# Mutations in a minibinder against a DUF1722 domain-containing protein

The target was a bacterial DUF1722 domain-containing protein, possibly a single domain of it.

Target sequence: MSGARSSGVFIKFHAEHKLLLMSHSEKHCRQMGILLAQAPGRSSLNELSKKYEVLLLDGLKCMATVKKHVNVLQHMLGYFRELITADEKKEMLDIISQYAKSDLPLIVPLTLFRHYVRKYGVKYLADQYYLNPHPAELILKNHA

Starting binder: MKKSVFEKLKDFIEKAGDFSEEEIDKLKDLILKEFGPEDDNAAFILADLLEDVYEGTDKKFNKDKFLIVLENFFDVFFEDED

Structure prediction before any mutation:
Amino acid sequence: MSGARSSGVFIKFHAEHKLLLMSHSEKHCRQMGILLAQAPGRSSLNELSKKYEVLLLDGLKCMATVKKHVNVLQHMLGYFRELITADEKKEMLDIISQYAKSDLPLIVPLTLFRHYVRKYGVKYLADQYYLNPHPAELILKNHA
Amino acid sequence: MKKSVFEKLKDFIEKAGDFSEEEIDKLKDLILKEFGPEDDNAAFILADLLEDVYEGTDKKFNKDKFLIVLENFFDVFFEDED
């Protein structure tokens, strides 16, 4: 532990879990982001941690649904901006549409997004727990 | 260079009159441009924090809150640690 007083640990944690949190509750995810954005360094880390953990646990209790996953996938597409070609964007949108209609399991669009993250080197997305399920499984299932 | 990026973003926020969705998009584009592709992680984190504040205030611009977010972000992410 660095010993420095900083909300930076929470900001980094929140950033890495943002898409996972959105798949459960966009409302709680936003509330947590606002909490961290408005918490100056003068705030007690203990109080900040308690408030953040309550929101985190309440958010994770919300069911991740197909509609919420579609919202996350569409949001994730925005991080590629101008990096992807028109054909690649069409492919990603078509796969999201098929998942939305329950024609494909979630692993299919996730695998496609992982491919494009590697191809274009989008570091923000590479760090997302949403695309790397092992830590999320440990948090949610209490089984490894 | 991080001081120059901070001042450019601060200047944009301070000169903003009314913030619409178009203006928040321009701010997000400026952030990504000034940080560059090698620092896309930091850029997207800052943009997300600002968007959360914007959305949390019913899409009403609050210059003071945006400046606080900017100052805290740069203090946290560019503070020297031994």
């Amino acid at each position: 532990m660095s010993g420095a007083r900083s909300s930076g640990v929470f900001i980094k944690f929140h950033a890495e879990h943002k898409l996972l949190l959105m798949s459960h509750s966009e409302k709680h995810c936003r509330q947590m982001g606002i909490l961290l954005a408005q918490a100056p360094g003068r705030s007690s880390l203990n109080e900040l941690s308690k408030k953040y953990e309550v929101l985190l646990l309440d958010g994770l209790k919300c069911m991740a649904t197909v509609k919420k996953h579609v919202n996350v996938l569409q949001h994730m597409l925005g991080y590629f901006r101008e990096l992807i070609t028109a054909d690649e964007k069409k492919e990603m949108l078509d796969i999201i549409s098929q998942y939305a209609k329950s024609d494909l399991p979630l692993i299919v669009p996730l695998t496609l997004f992982r491919h494009y993250v590697r191809k274009y080197g989008v570091k923000y997305l590479a760090d997302q727990y949403y695309l790397n399920p092992h830590p999320a499984e440990l948090i949610l299932k209490n089984h490894a | 260079m991080k001081k120059s990026v901070f001042e450019k973003l601060k200047d944009f926020i301070e000169k903003a009159g009314d913030f619409s969705e178009e203006e928040i998009d321009k701010l997000k584009d400026l952030i990504l441009k000034e940080f560059g592709p090698e620092d896309d992680n930091a850029a997207f984190i800052l943009a997300d924090l600002l968007e959360d504040v914007y959305e949390g205030t019913d899409k009403k611009f609050n210059k003071d809150k945006f400046l606080i977010v900017l100052e805290n972000f740069f203090d946290v992410f560019f503070e020297d640690e031994d």

All structures and binding effects described here were computed, not measured.

## Leucine 32 to lysine, glycine 56 to aspartate, phenylalanine 77 to isoleucine

In the starting binder, Leu32 rested against target Arg81, Gly56 grazed target Arg30 and Ile34, and Phe77 met target Ile11. If these mutations were made, binding would probably be compromised. Asp56 reached Ile34 and Ile77 kept Ile11, but Lys32 left Arg81, perhaps through charge repulsion. Binder Glu38 and Asp40 also lost their hydrogen bonds to the target.

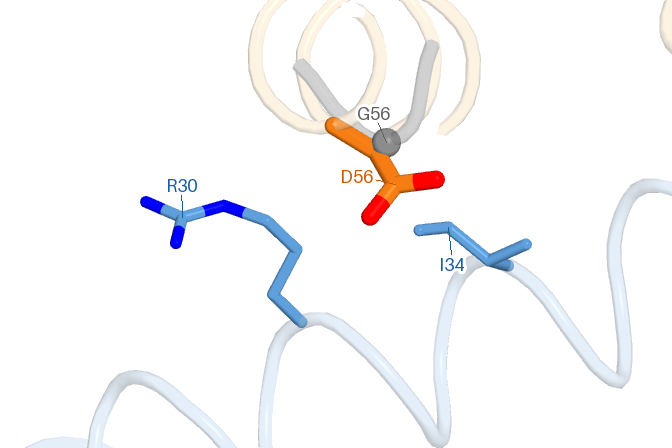
Glycine 56 to aspartate near Arg30 and Ile34, with the old residue gray, the new orange and target residues blue. The close-ups each come from a single predicted structure, whose polar contacts are dashed; the discussion ignores those that don't recur across predictions.

## Aspartate 29 to glycine, leucine 49 to isoleucine, aspartate 52 to glutamate

Binder Asp29 had no lasting contact, whereas in helix 3 Leu49 touched target Ala37 and Asp52 formed a salt bridge with target Lys18. For this variant, predicted binding deteriorated sharply. The complex could not be modelled reliably, so the cause remained unknown.

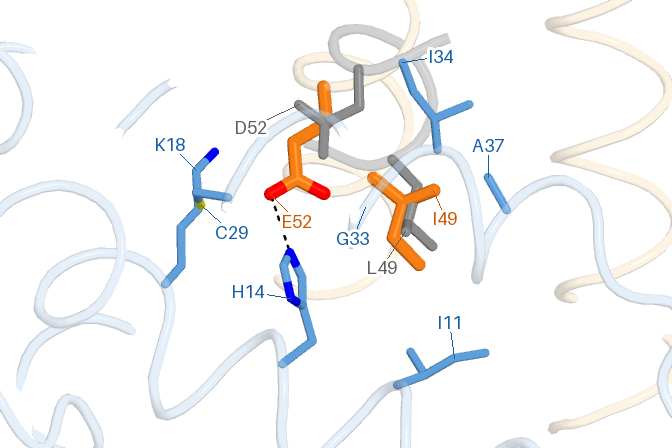
Aspartate 52 to glutamate and leucine 49 to isoleucine, with target Lys18, Gly33 and Ala37.

## Isoleucine 24 to phenylalanine, asparagine 41 to threonine, valine 69 to alanine

Binder Ile24 lay outside the interface, Asn41 touched target Tyr124 and hydrogen-bonded to target Asp127, and Val69 met target Ala37. With these mutations, the binder was expected to outbind the starting design, and it became the current lead. Thr41 hydrogen-bonded to the Tyr124 backbone, while Phe24 made no contact. The smaller Ala69 kept Ala37 and may have let helix 4 approach, since binder Lys65 and Ile68 now engaged target Gln38. No mutation could be credited alone.

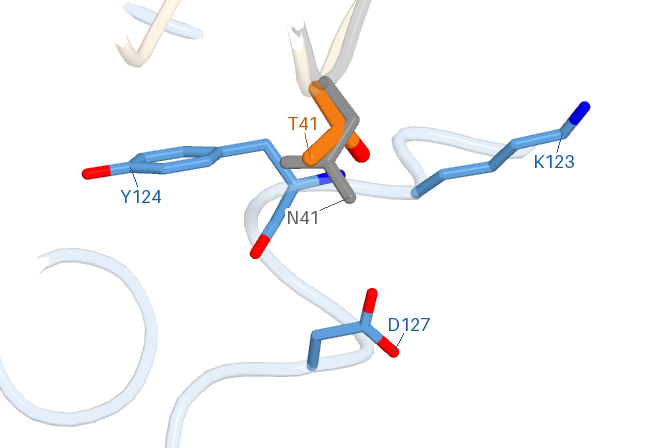
Asparagine 41 to threonine, with target Lys123, Tyr124 and Asp127.

## Aspartate 40 to asparagine, phenylalanine 77 to lysine, aspartate 80 to asparagine

Binder Asp40 hydrogen-bonded to the backbone of target Lys123 and Tyr124, Phe77 now touched target Lys12, and Asp80 was free. Set against the target, this variant showed essentially no change in predicted affinity and was not retained. None of the new residues held a contact, and the geometry did not explain why that cost so little.

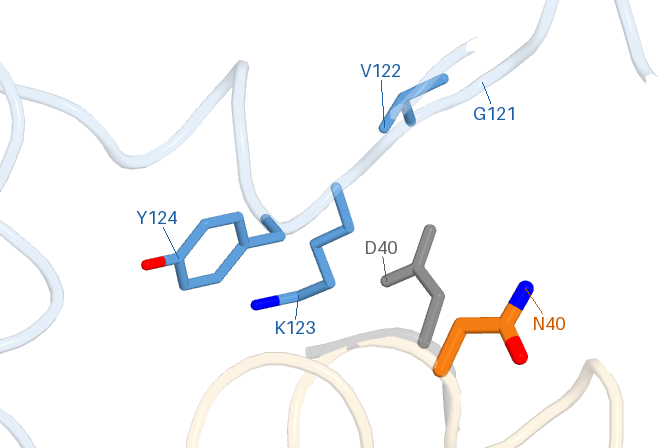
Aspartate 40 to asparagine, beside target Gly121 through Tyr124.

## Aspartate 48 to glutamine, phenylalanine 77 to leucine

Binder Asp48 lay against target Lys18 and hydrogen-bonded to target Tyr79 and Tyr124, while Phe77 touched Lys12. If both were replaced, binding would probably be severely compromised. Leu77 shifted to target Ile11, and Gln48 kept the bond to Tyr79 but not to Tyr124. Because the previous design had tolerated losing Phe77, the likelier cause was removing a short, negative side chain beside Lys18.

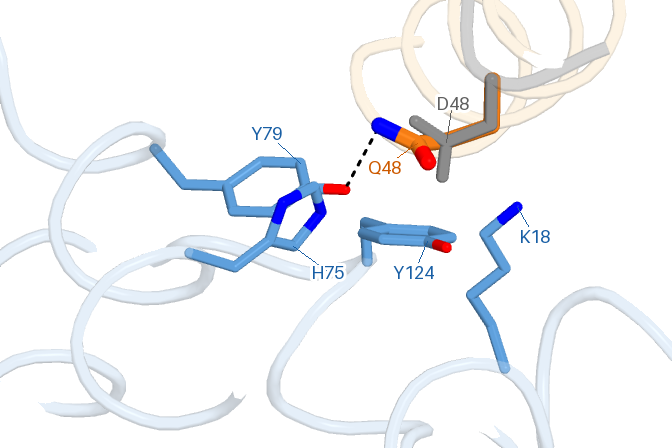
Aspartate 48 to glutamine, with target Lys18, Tyr79 and Tyr124.

## Leucine 49 to phenylalanine, alanine 69 to isoleucine

Binder Leu49 touched target Gly33 and Ala37, and Ala69 shared Ala37. For this variant, predicted binding persisted roughly unchanged, leaving the current lead in place. Phe49 additionally reached target Ile11 and Leu36, but binder Lys65 and Ile68 lost target Gln38. The bulkier Ile69 may have displaced helix 4, offsetting the ring's wider coverage.

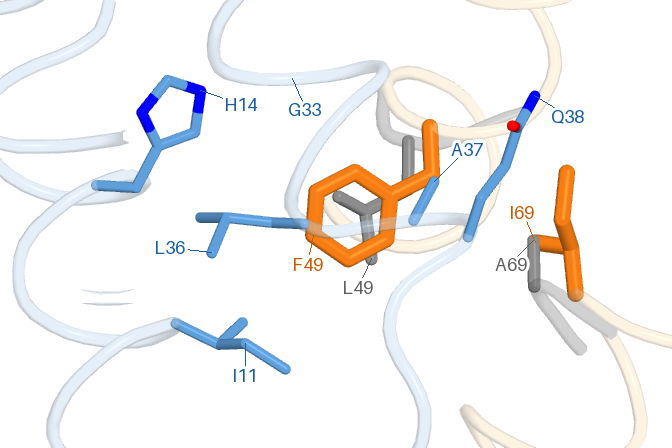
Leucine 49 to phenylalanine and alanine 69 to isoleucine, with target Ile11, Leu36, Ala37 and Gln38.

## Leucine 32 to valine, phenylalanine 44 to glutamate

Binder Leu32 met target Arg81, and Phe44 sat against target Tyr79 and Tyr124. With these mutations, the binder was expected to underperform the current lead. Val32 only grazed Arg81. Glu44 kept both tyrosines and formed a salt bridge with Arg81, which apparently could not compensate for the missing nonpolar surface.

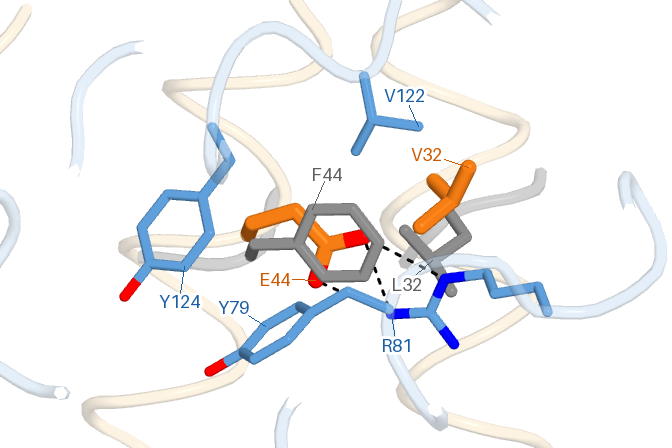
Phenylalanine 44 to glutamate and leucine 32 to valine, with target Tyr79, Arg81 and Tyr124.

## Leucine 32 to tryptophan, threonine 41 to serine, valine 53 to asparagine

Binder Leu32 touched target Arg81, Thr41 both leaned on and hydrogen-bonded to target Tyr124, and Val53 skimmed target Ile34, Ala37 and Gln38. This variant showed a loss in computed affinity. Trp32 retained Arg81, and Asn53 hydrogen-bonded to Gln38. Ser41 preserved its hydrogen bond but not the packing, suggesting a role for threonine's methyl group, although it was not tested alone.

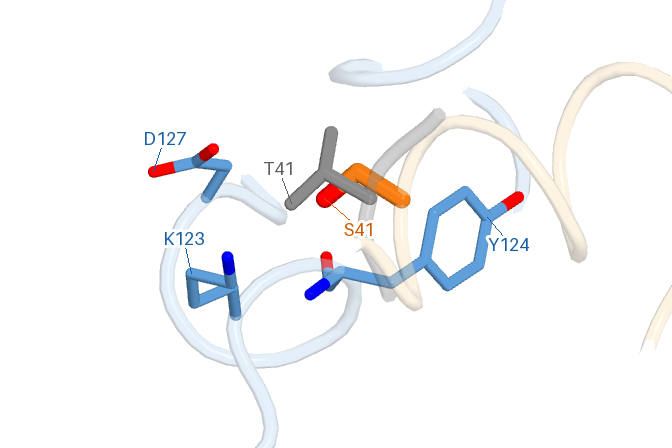
Threonine 41 to serine, with target Lys123, Tyr124 and Asp127.

## Phenylalanine 44 to histidine, valine 53 to tryptophan

Binder Phe44 contacted target Tyr79 and Tyr124, while Val53 lay loosely near target Ala37 and Gln38. If these mutations were made, binding would probably be greatly weakened. His44 still touched both tyrosines, but with a smaller, more polar ring. Trp53 pressed against Ala37 and Gln38 and may have crowded out binder Lys65, which lost Gln38.

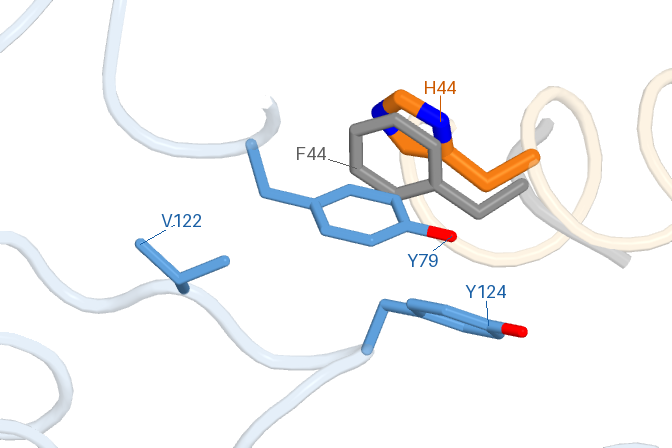
Phenylalanine 44 to histidine, with target Tyr79, Val122 and Tyr124.

## Glutamate 38 to glutamine, phenylalanine 44 to leucine, lysine 65 to asparagine

Binder Glu38 and Lys65 made backbone hydrogen bonds with target Lys123 and Gln38, respectively, and Phe44 spanned the two target tyrosines. For this variant, predicted binding deteriorated markedly. Asn65 preserved its contacts, but the binder's new Gln38 lost Lys123, Leu44 lost Tyr79, and Leu49 also disengaged. All three replacements of Phe44 had accompanied predicted losses, suggesting that a large nonpolar ring suited this site.

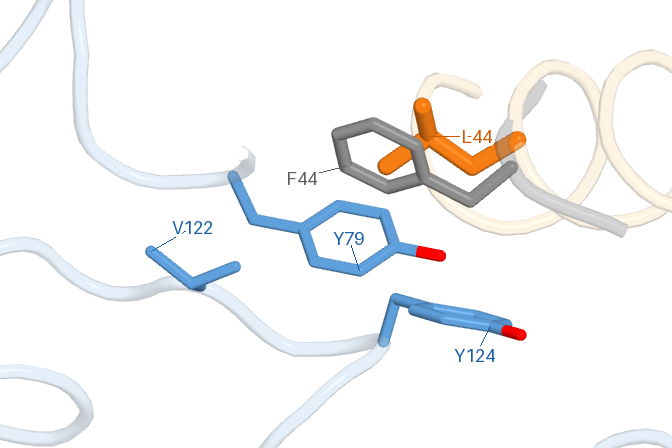
Phenylalanine 44 to leucine, with target Tyr79, Val122 and Tyr124.

## Leucine 49 to phenylalanine, leucine 50 to phenylalanine, isoleucine 68 to threonine

Binder Leu49 touched target Gly33 and Ala37, Leu50 had no target partner, and Ile68 met target Gln38. With these mutations, the binder was expected to track the current lead closely, and it was not adopted. Phe49 again reached target Ile11 and Leu36, Phe50 stayed clear, and Thr68 kept Gln38. Any benefit may have been cancelled as binder Ile45 lost target Tyr124 and Val76 lost target Gly8.

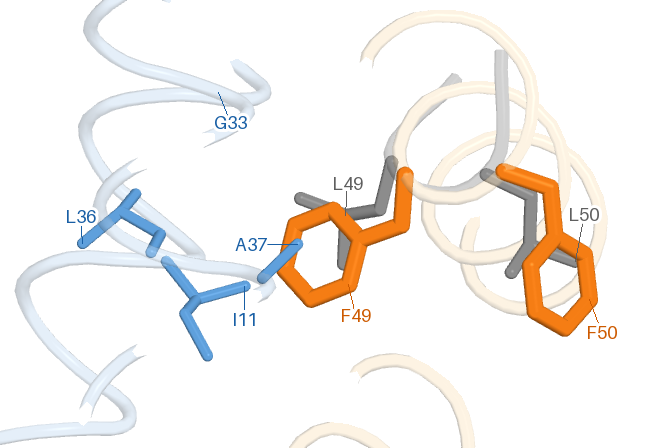
Leucines 49 and 50 to phenylalanine, with target Ile11, Gly33, Leu36 and Ala37.

## Isoleucine 45 to tryptophan, phenylalanine 77 to alanine, aspartate 80 to glutamine

Binder Ile45 rested on target Ala15 and Tyr124, Phe77 touched target Lys12, and Asp80 was free. Modelled against the target, this variant lost affinity. Trp45 added target Ile11 and Lys12, while Ala77 and Gln80 touched nothing. The indole may have been too large, since binder Thr41 lost its hydrogen bond to Tyr124.

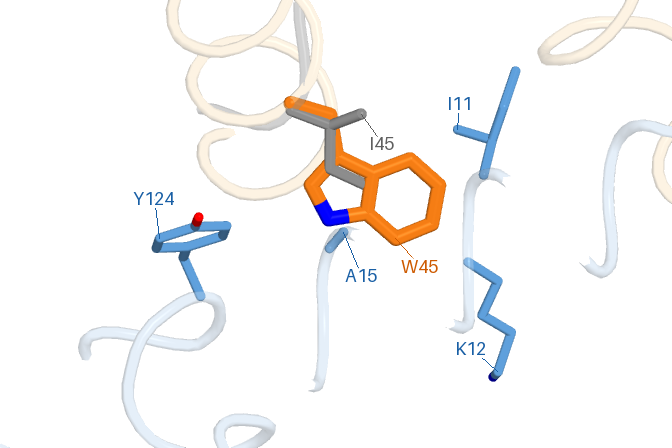
Isoleucine 45 to tryptophan, with target Ile11, Lys12, Ala15 and Tyr124.

## Aspartate 25 to glutamine, leucine 49 to phenylalanine

Binder Asp25, in helix 2, had no persistent contact, and Leu49 touched target Gly33 and Ala37. If both were replaced, binding would probably be improved, so this design became the current lead. Gln25 took over target Arg81 from binder Leu32, and Phe49 covered target Ile11, Gly33, Leu36 and Ala37. The ring plausibly filled this nonpolar patch better, but its two earlier appearances had been neutral, so credit belonged to the pair.

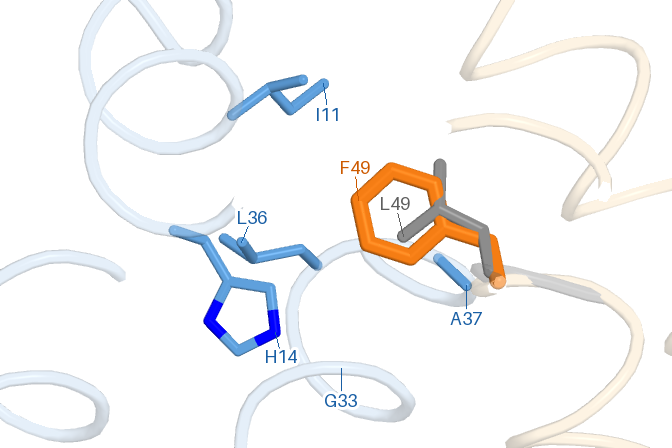
Leucine 49 to phenylalanine, with target Ile11, Gly33, Leu36 and Ala37.

## Lysine 3 to arginine, aspartate 40 to leucine

Binder Lys3 lay outside the interface, while Asp40 hydrogen-bonded to the backbone of target Lys123 and Tyr124. For this variant, predicted binding deteriorated. Neither new residue held a contact, and binder Glu38 and Gln25 lost theirs. Since asparagine had been tolerated without those hydrogen bonds, the problem may have been a hydrophobic side chain at a polar site.

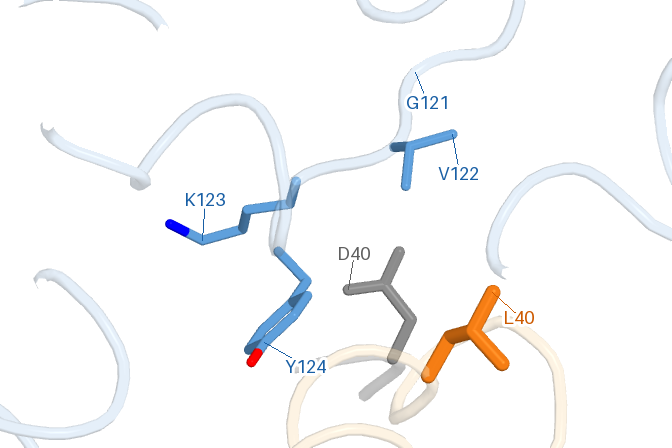
Aspartate 40 to leucine, beside target Gly121 through Tyr124.

## Lysine 33 to glutamate, leucine 50 to isoleucine

Neither Lys33 nor Leu50 of the binder had a lasting target contact. With these mutations, the binder was expected to underperform the current lead. The new residues also stayed clear, but target Arg81 exchanged binder Gln25 and a salt bridge with Asp29 for Leu32 and Phe44. The effect was presumably indirect, perhaps a shift in helix 2.

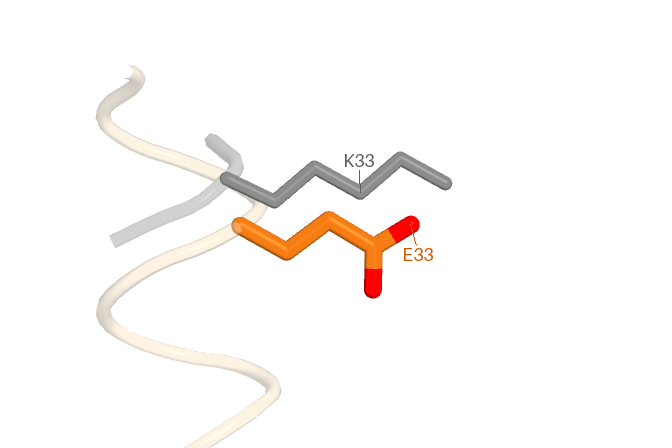
Lysine 33 to glutamate, with no target residue near enough to draw.

## Aspartate 40 to leucine, lysine 65 to alanine, valine 76 to alanine

Binder Asp40 bonded to the backbone of target Lys123 and Tyr124, Lys65 engaged target Gln38, and Val76 touched target Ile11. This variant showed a large loss in predicted affinity. Leu40 again made no contact, Ala65 kept only its backbone hydrogen bond, and Ala76 merely brushed the target. The two truncations probably compounded the cost of Leu40 by removing packing from helix 4.

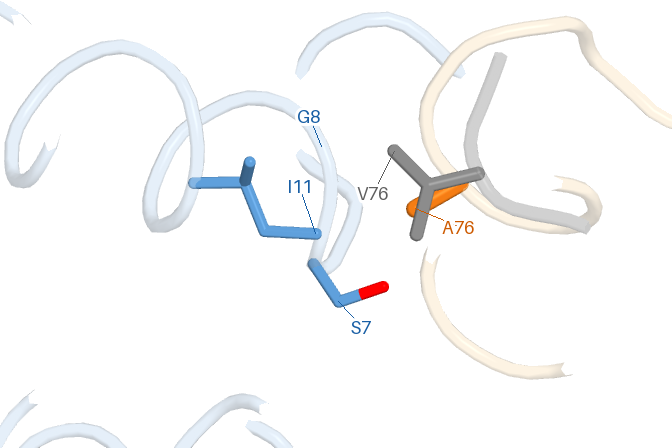
Valine 76 to alanine, with target Ser7, Gly8 and Ile11.

## The final design and the target's preferences

The best design carried isoleucine 24 to phenylalanine, aspartate 25 to glutamine, asparagine 41 to threonine, leucine 49 to phenylalanine and valine 69 to alanine. Its interface was modelled with confidence, and its predicted binding was far better than that of the starting binder.

Final binder: MKKSVFEKLKDFIEKAGDFSEEEFQKLKDLILKEFGPEDDTAAFILADFLEDVYEGTDKKFNKDKFLIALENFFDVFFEDED

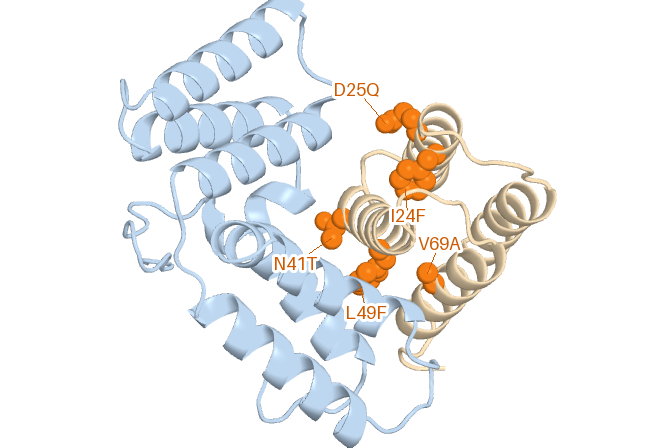
The final complex, with the target pale blue, the binder pale orange and the mutated side chains as orange spheres.

Although mutations were always tested in groups, the predictions favored an interface built on binder helix 3. Target Tyr79 and Tyr124 were best served by an aromatic Phe44, a methyl-bearing Thr41 and a moderately sized Ile45. The short acids Asp48 and Asp52 complemented target Lys18, and Phe49 suited the nonpolar patch from target Ile11 to Ala37. Around this core, the models favored binder Gln25 and Asp29 near target Arg81, a small Ala69 with Lys65 and Ile68 reaching target Gln38, and Val76 against target Ile11. They disfavored designs that replaced binder Phe44, neutralized Asp48, put leucine at position 40, or introduced tryptophan at 45 or 53.